The binder covers an exposed edge of β-sheet on the target, a bacterial VOC domain-containing protein, along with the loops at either end of that edge and part of a neighbouring helix. All structures and binding effects described here come from computation, and none has been measured.

Target sequence: MILGMNHFTVIAENPQATMDFYTGMLGLKEGFRPDLGFPGAWLYGEDTRHAILHVYFDRPVPAQRAGVIDHMAFTAKGLREVKARFDAAGWKYDLRRQAGALWQLFCHDPNGAKVELDFDKAEEP

Starting minibinder, 86 residues: GYTVTIKVKVKIKKNSVDVKIEVKDSDEEDDTYREVFFGNPKYDINRFPITTKNFIIYVKIEIEKDDKGDFTVTIELKVEEKDPNQ

The predicted pose of the binder on its target:
């Protein structure tokens, strides 16, 4: 039986740009990764027991960047700070809050992968 | 009947356009918010619905930067009232 979402894996067209985005912009942390015989990184959320995002560095990037998995979503905090980082970088985003619901920020990573960040409804943009 | 109030705020900087849309359905306690940030646009189009309890607002945002660096922002809003029983 499935117990929960474990991780996603992304293929990095540019490893440095991908790491700058997920660690520098979005606050994931690089951590322990066993020797898998190929280059990559494992990224951890704040206080997560396991890496929630895996990154492949030297794998061919598919020509088509969209598939039946439309996007991945992360639980996040610090909506105002994230918006300020995106503004400073000129990074496109689409922020929404349906009446009475949480905040959803949509964007694309440097590889064209669609990303959603979910913030508590009490946060202010 | 019900009413809908739509507030649109556009902030234009040298290299970005930020479009904020707040929608208040008179039959809802909270508003519905949408913000689309266009970093370094040249010609960009974004289309999306905003849905409330009684209304659907179809939004089209067009941004064009001319050779002088001036932005033209065009926002089209098409408002439709929902049928409560369809």

The binder's third strand pairs with the target's edge through backbone hydrogen bonds, placing binder Tyr33, Glu35 and Phe37 opposite target Arg97, Leu95 and Tyr93, respectively. Each candidate is built from and compared with the incumbent, the best design so far, which is initially the starting design. All swaps are in the binder.

## Candidate 1

Glu35 goes to Val and Thr51 to Asn. Glu35 forms a salt bridge with target Lys83 and both packs against and hydrogen-bonds to target Tyr93. Thr51, in the fourth strand, bonds to target Gln98 through its backbone.

With these swaps in place, the modelled binder appears to fall far short of the incumbent. No reliable bound structure emerges. A short, branched valine may cover Tyr93 poorly, but either swap could be responsible.

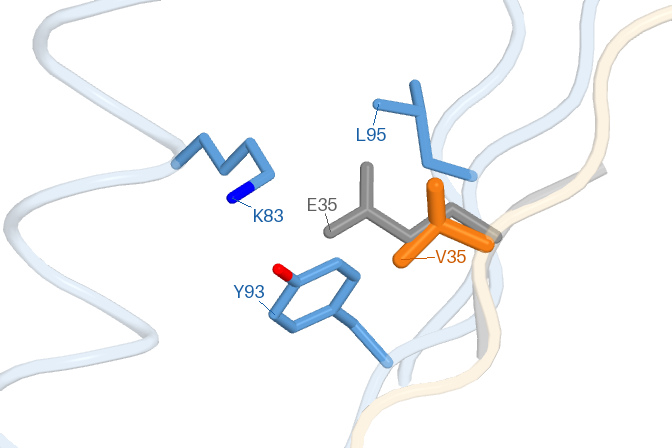
Glu35 to Val beside target Lys83, Tyr93 and Leu95, with the old side chain gray, the new one orange and the target's residues blue. Throughout, dashed lines are the polar contacts of just the one model drawn; a bond that most other predictions lack is treated as absent in the text.

## Candidate 2

Asp30 goes to Pro and Asp44 to Gln. Asp30 lies in a loop against target Ala99 and Gly100, while Asp44, in the fourth strand, forms a salt bridge with target Lys92.

One would expect this variant to bind far more weakly than the incumbent. Its placement on the target is uncertain. Glutamine lacks the charge that complements Lys92, and proline may distort the loop.

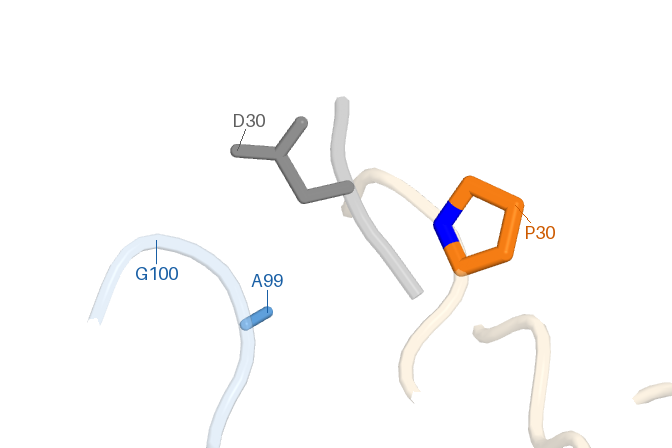
Asp30 to Pro, overlaid on the incumbent's pose, near target Ala99 and Gly100.

## Candidate 3

Tyr33 goes to Ile and Phe37 to Tyr. Tyr33 rests on target Leu95 and Trp103, and Phe37 sits among target Asp87, Gly90, Trp91 and Tyr93.

Set against the incumbent, the variant's computed binding is far inferior, with no dependable complex to inspect. Position 37 keeps its ring while position 33 loses one, so poorer coverage of Leu95 and Trp103 is a plausible cause.

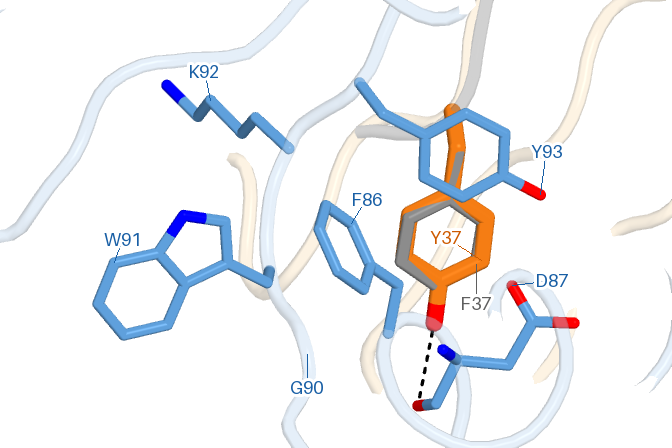
Phe37 to Tyr among target Asp87, Gly90, Trp91 and Tyr93.

## Candidate 4

Glu35 goes to Ile and Phe37 to Glu. Both original side chains lie against target Tyr93 and reach the target helix, at Lys83 and Asp87 respectively.

The pair is predicted to make a far worse binder, and its position on the target is unresolved. Glutamate at 37 probably gives up aromatic packing while bringing a negative charge toward Asp87. Branched isoleucine at 35 may add to the cost.

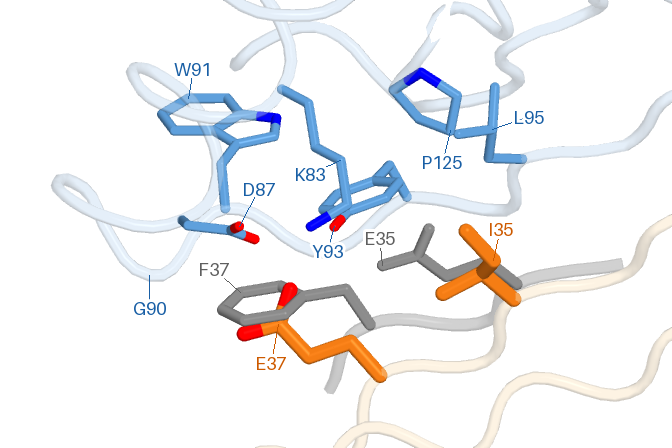
Phe37 to Glu and Glu35 to Ile with target Lys83, Asp87, Trp91, Tyr93 and Leu95.

## Candidate 5

Asp30 goes to Tyr and Phe37 to Ile. The original residues meet opposite ends of the site: Asp30 at target Ala99 and Gly100, and Phe37 around target Trp91 and Tyr93.

With both swaps, the binder underperforms the incumbent by a wide predicted margin and finds no convincing fit. Isoleucine is hydrophobic but may be unable to replace a flat ring, and tyrosine may crowd the target loop.

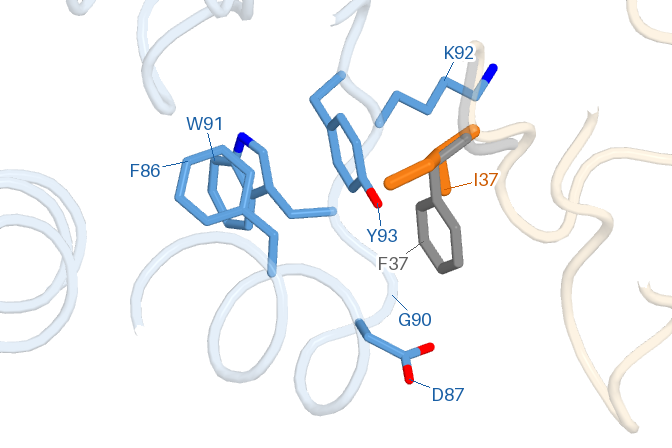
Phe37 to Ile, overlaid on the incumbent's pose, near target Asp87, Gly90, Trp91 and Tyr93.

## Candidate 6

Arg34 goes to Asp and Asn40 to Ile. Arg34, in the pairing strand, lies across target Asp94 and Arg96, forming a salt bridge with the first and sitting close to the like charge of the second. Loop residue Asn40 only grazes target Gly90.

So altered, the binder appears in the model to bind far less well than the incumbent, and its contacts cannot be assigned. Reversing the charge at 34 could favor Arg96, but repulsion from Asp94 may outweigh that.

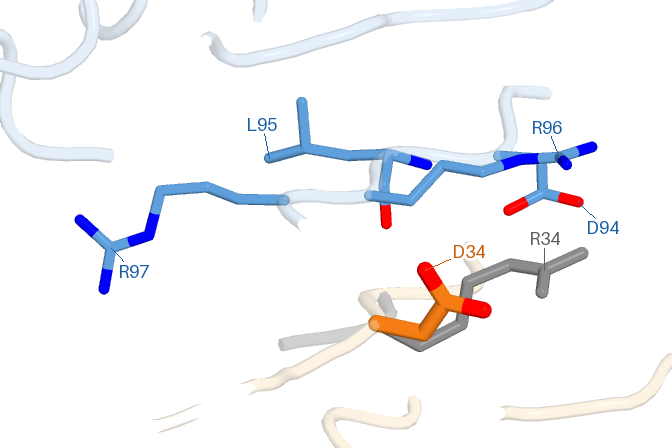
Arg34 to Asp, overlaid on the incumbent's pose, beside target Asp94 and Arg96.

## Candidate 7

Glu28 goes to Trp and Asp30 to Phe, both in the loop before the pairing strand. Glu28 brushes target Ala99, while Asp30 rests against Ala99 and Gly100.

One would expect much weaker binding than the incumbent's. The calculation gives no trustworthy arrangement of the two chains. Large rings may find no pocket on this loop of small target residues.

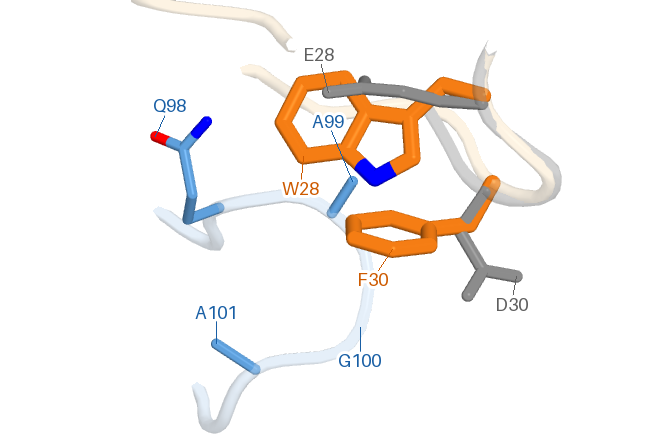
Asp30 to Phe and Glu28 to Trp, overlaid on the incumbent's pose, near target Gln98, Ala99, Gly100 and Ala101.

## Candidate 8

Gly39 goes to Trp. This glycine ends the pairing strand and has only marginal contact with target Gly90 and Lys92.

Compared with the incumbent, the variant's predicted binding proves far inferior. No clear bound structure results, but the loss belongs to this single swap. Tryptophan may be too large here, or the backbone may need a shape that glycine adopts more easily.

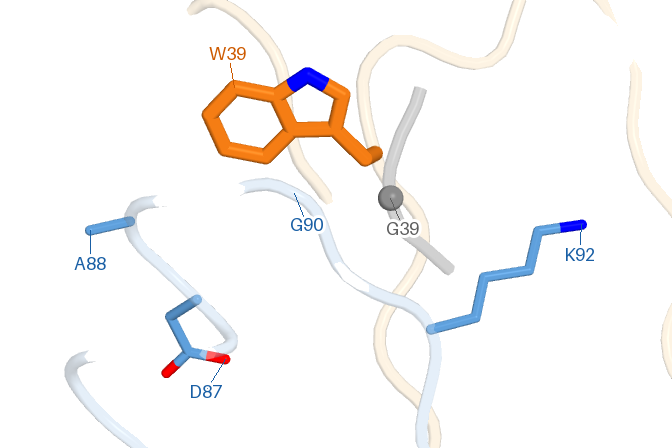
Gly39 to Trp near target Asp87, Ala88, Gly90 and Lys92.

## Candidate 9

Asn40 goes to Thr and Thr52 to Leu. Both are loop residues at the rim of the interface, skimming target Gly90 and Gln98 respectively.

These swaps make for a much worse binder in the prediction, with no well-defined placement. Such faint original contacts do not explain the size of the loss.

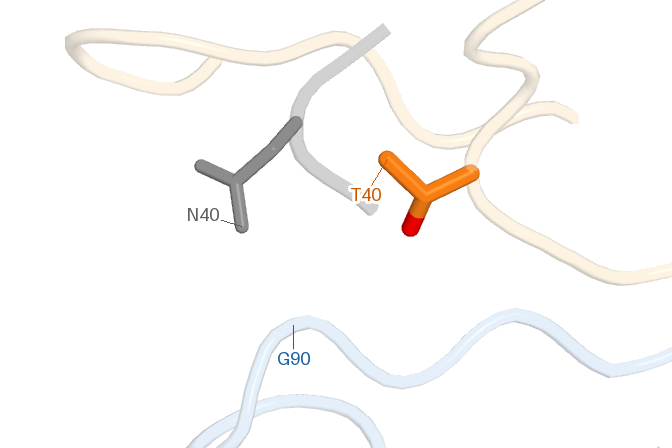
Asn40 to Thr, overlaid on the incumbent's pose, near target Gly90.

## Candidate 10

Arg34 goes to Leu and Glu35 to Leu. Arg34 forms a salt bridge with target Asp94 and lies on Arg96, while Glu35 does the same with target Lys83 and Tyr93.

With both leucines in place, the binder roughly matches the incumbent in predicted binding, so the starting design stays. Leu34 packs against Arg96, and Leu35 keeps the Tyr93 packing and the backbone pairing with target Leu95. The salt bridges disappear, but binder Val36 now meets Asp94, and the like-charge approaches of binder Arg34 to Arg96 and binder Lys20 to Lys83 are gone. These changes may offset one another. Leucine branches farther from the backbone than valine or isoleucine, which may suit position 35 better.

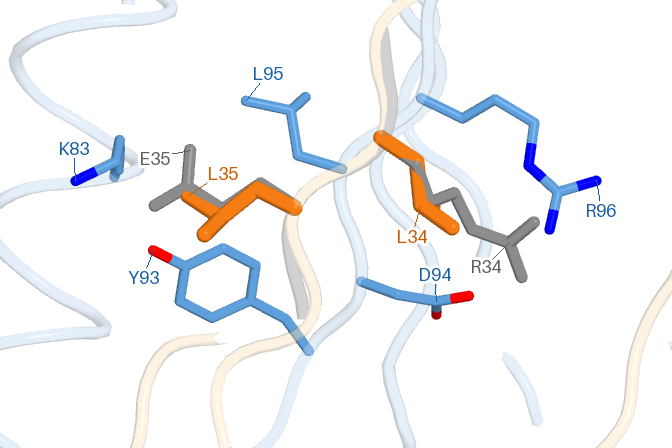
Glu35 to Leu and Arg34 to Leu with target Lys83, Tyr93, Asp94, Leu95 and Arg96.

## Candidate 11

Thr51 goes to Lys. The threonine's contact is a hydrogen bond from its backbone to target Gln98.

With lysine in place, the modelled binder appears to outbind the incumbent, and it takes over that role. The backbone bond persists and no new contact appears, so the contacts leave the gain unexplained.

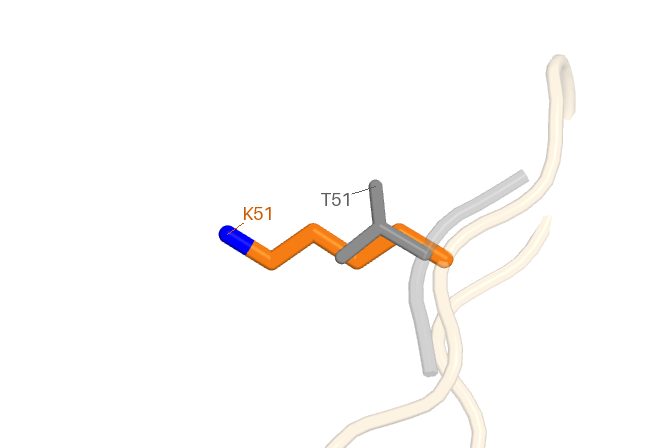
Thr51 to Lys, with no target residue near enough to be drawn.

## Candidate 12

Thr32 goes to Asp. At the start of the pairing strand, Thr32 packs against target Gln98 and hydrogen-bonds both to it and to the backbone of target Ala99.

One would expect this variant to bind far more weakly than the new incumbent. Asp32 keeps the packing and the Ala99 bond but loses the bond to Gln98. Binder Lys51 also loses its Gln98 bond, and binder Asp30 comes away from Ala99. Threonine's hydroxyl can donate a hydrogen bond and a charged aspartate side chain cannot, which may unsettle this whole corner.

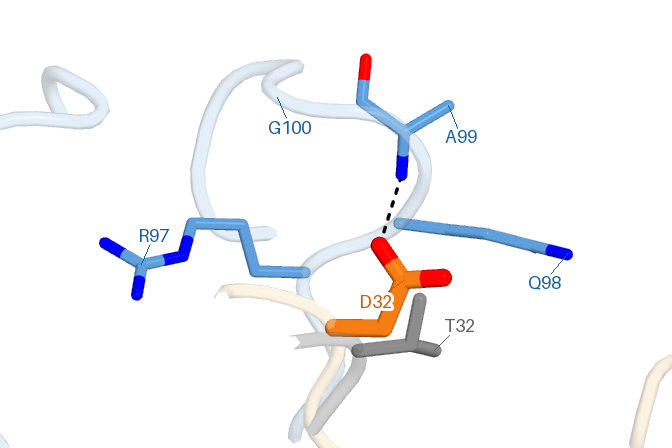
Thr32 to Asp beside target Arg97, Gln98, Ala99 and Gly100.

## Candidate 13

Val36 goes to Ile and Ile57 to Val. Val36, in the pairing strand, scarcely reaches target Tyr93 and Asp94. Ile57, in the fifth strand, has no consistent contact with the target.

Set against the incumbent, the variant's computed binding is superior, and both swaps are carried forward. Ile36 now packs against Asp94, while Val57 remains outside the interface. The extra carbon at 36 probably improves the fit, although an indirect effect from 57 cannot be excluded.

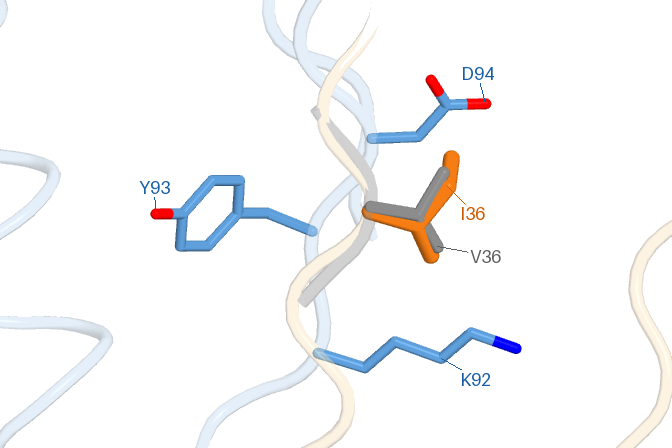
Val36 to Ile beside target Lys92, Tyr93 and Asp94.

## Candidate 14

Asp31 goes to Pro and Asn46 to Glu. Loop residue Asp31 lightly contacts target Arg97, Gln98 and Ala99, and Asn46, in the fourth strand, just reaches target Lys92.

Together the swaps make for a better predicted binder, which becomes the incumbent. Glu46 lies against Lys92 and forms a salt bridge with it, while Pro31 only brushes Arg97 and Ala99. The longer, acidic side chain offers the most direct explanation, though proline may also help by stiffening the loop.

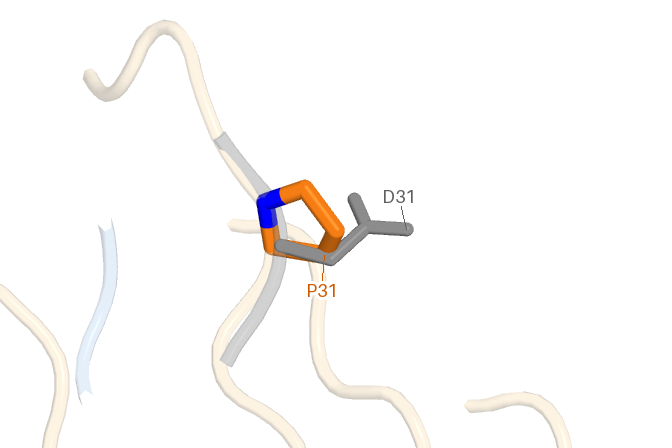
Asp31 to Pro, with no target residue close enough to appear.

## Candidate 15

Phe37 goes to Tyr, this time alone. The phenyl ring contacts target Asp87, Gly90, Trp91 and Tyr93.

With tyrosine in place, the binder is predicted to perform about as well as the incumbent, so Phe37 stays. Tyr37 preserves the packing and backbone pairing and adds hydrogen bonds to the side chain and backbone of Asp87. These may only repay the cost of taking the hydroxyl out of water. The result points toward Tyr33 to Ile as the damaging swap in candidate 3, although the surrounding sequence has since changed.

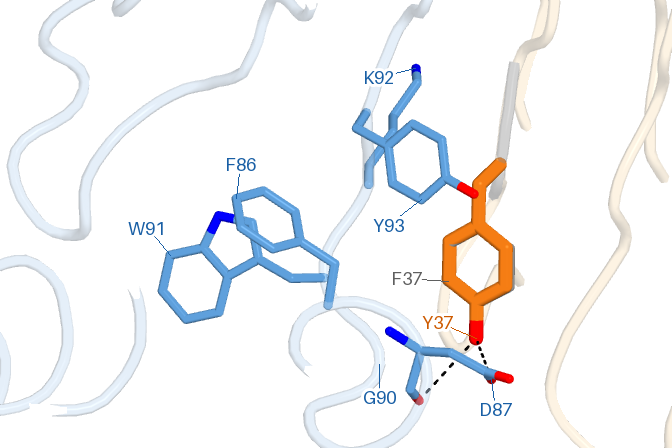
Phe37 to Tyr with target Phe86, Asp87, Gly90, Trp91 and Tyr93.

## Candidate 16

Arg34 goes to His and Phe37 to Asn. Arg34 spans target Arg96 and its salt-bridge partner Asp94, while Phe37 covers target Asp87, Gly90, Trp91 and Tyr93.

With these swaps, the modelled binder appears to trail the incumbent badly. His34 retains the packing, with a hydrogen bond to Asp94 replacing the salt bridge. Asn37 keeps the Tyr93 contacts and hydrogen-bonds to Asp87, but no longer packs against Asp87, Gly90 or Trp91. The incumbent's salt bridge from binder Lys13 to Asp87 also disappears. Loss of the ring is the likelier cause, since candidate 10 holds level without Arg34, but the effects are not separated.

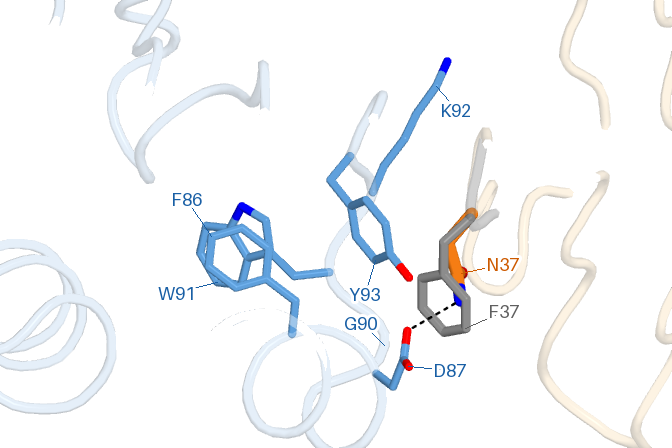
Phe37 to Asn among target Asp87, Gly90, Trp91 and Tyr93.

## The final incumbent

Candidate 14 is the best design overall and is predicted to bind far better than the start. It carries Asp31 to Pro, Val36 to Ile, Asn46 to Glu, Thr51 to Lys and Ile57 to Val.

Final sequence: GYTVTIKVKVKIKKNSVDVKIEVKDSDEEDPTYREIFFGNPKYDIERFPIKTKNFIVYVKIEIEKDDKGDFTVTIELKVEEKDPNQ

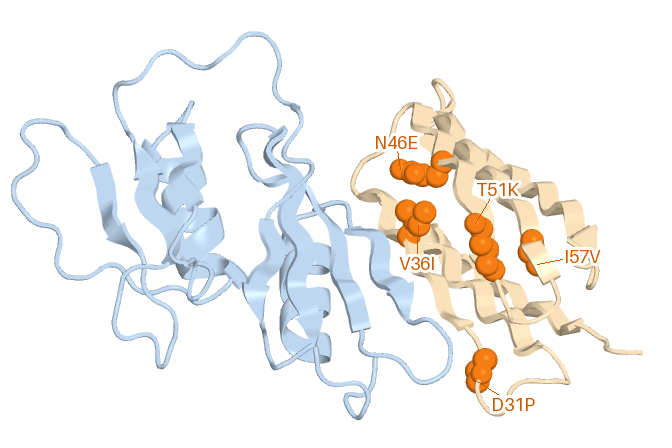
The whole final complex, with the target pale blue, the binder pale orange and the side chains that differ from the start as orange spheres.

## What the predictions favor

The predictions favor a binder strand paired with the target edge from Tyr93 to Arg97, with an aromatic ring near each end. Binder Tyr33 covers target Leu95 and Trp103, and either Phe or Tyr at 37 fits beside target Trp91 and Tyr93. Between them, Arg34 with Glu35 serves about as well as a pair of leucines, suggesting that good packing can stand in for their salt bridges.

Around that core, the favored binder has Thr32 hydrogen-bonded to target Gln98, Ile36 against target Asp94, and acidic residues at 44 and 46 facing target Lys92. The evidence for positions 36, 44 and 46 comes from paired swaps. Lys51 improves predicted binding by itself, for reasons the contacts do not show.

The clearest things to avoid in the binder are Asp at 32 and Trp in place of Gly39. Paired swaps also argue, less directly, against losing the ring at 33 or 37, placing Asp at 34, using Val or Ile at 35, replacing Asn40, and putting proline or a large aromatic side chain at 30.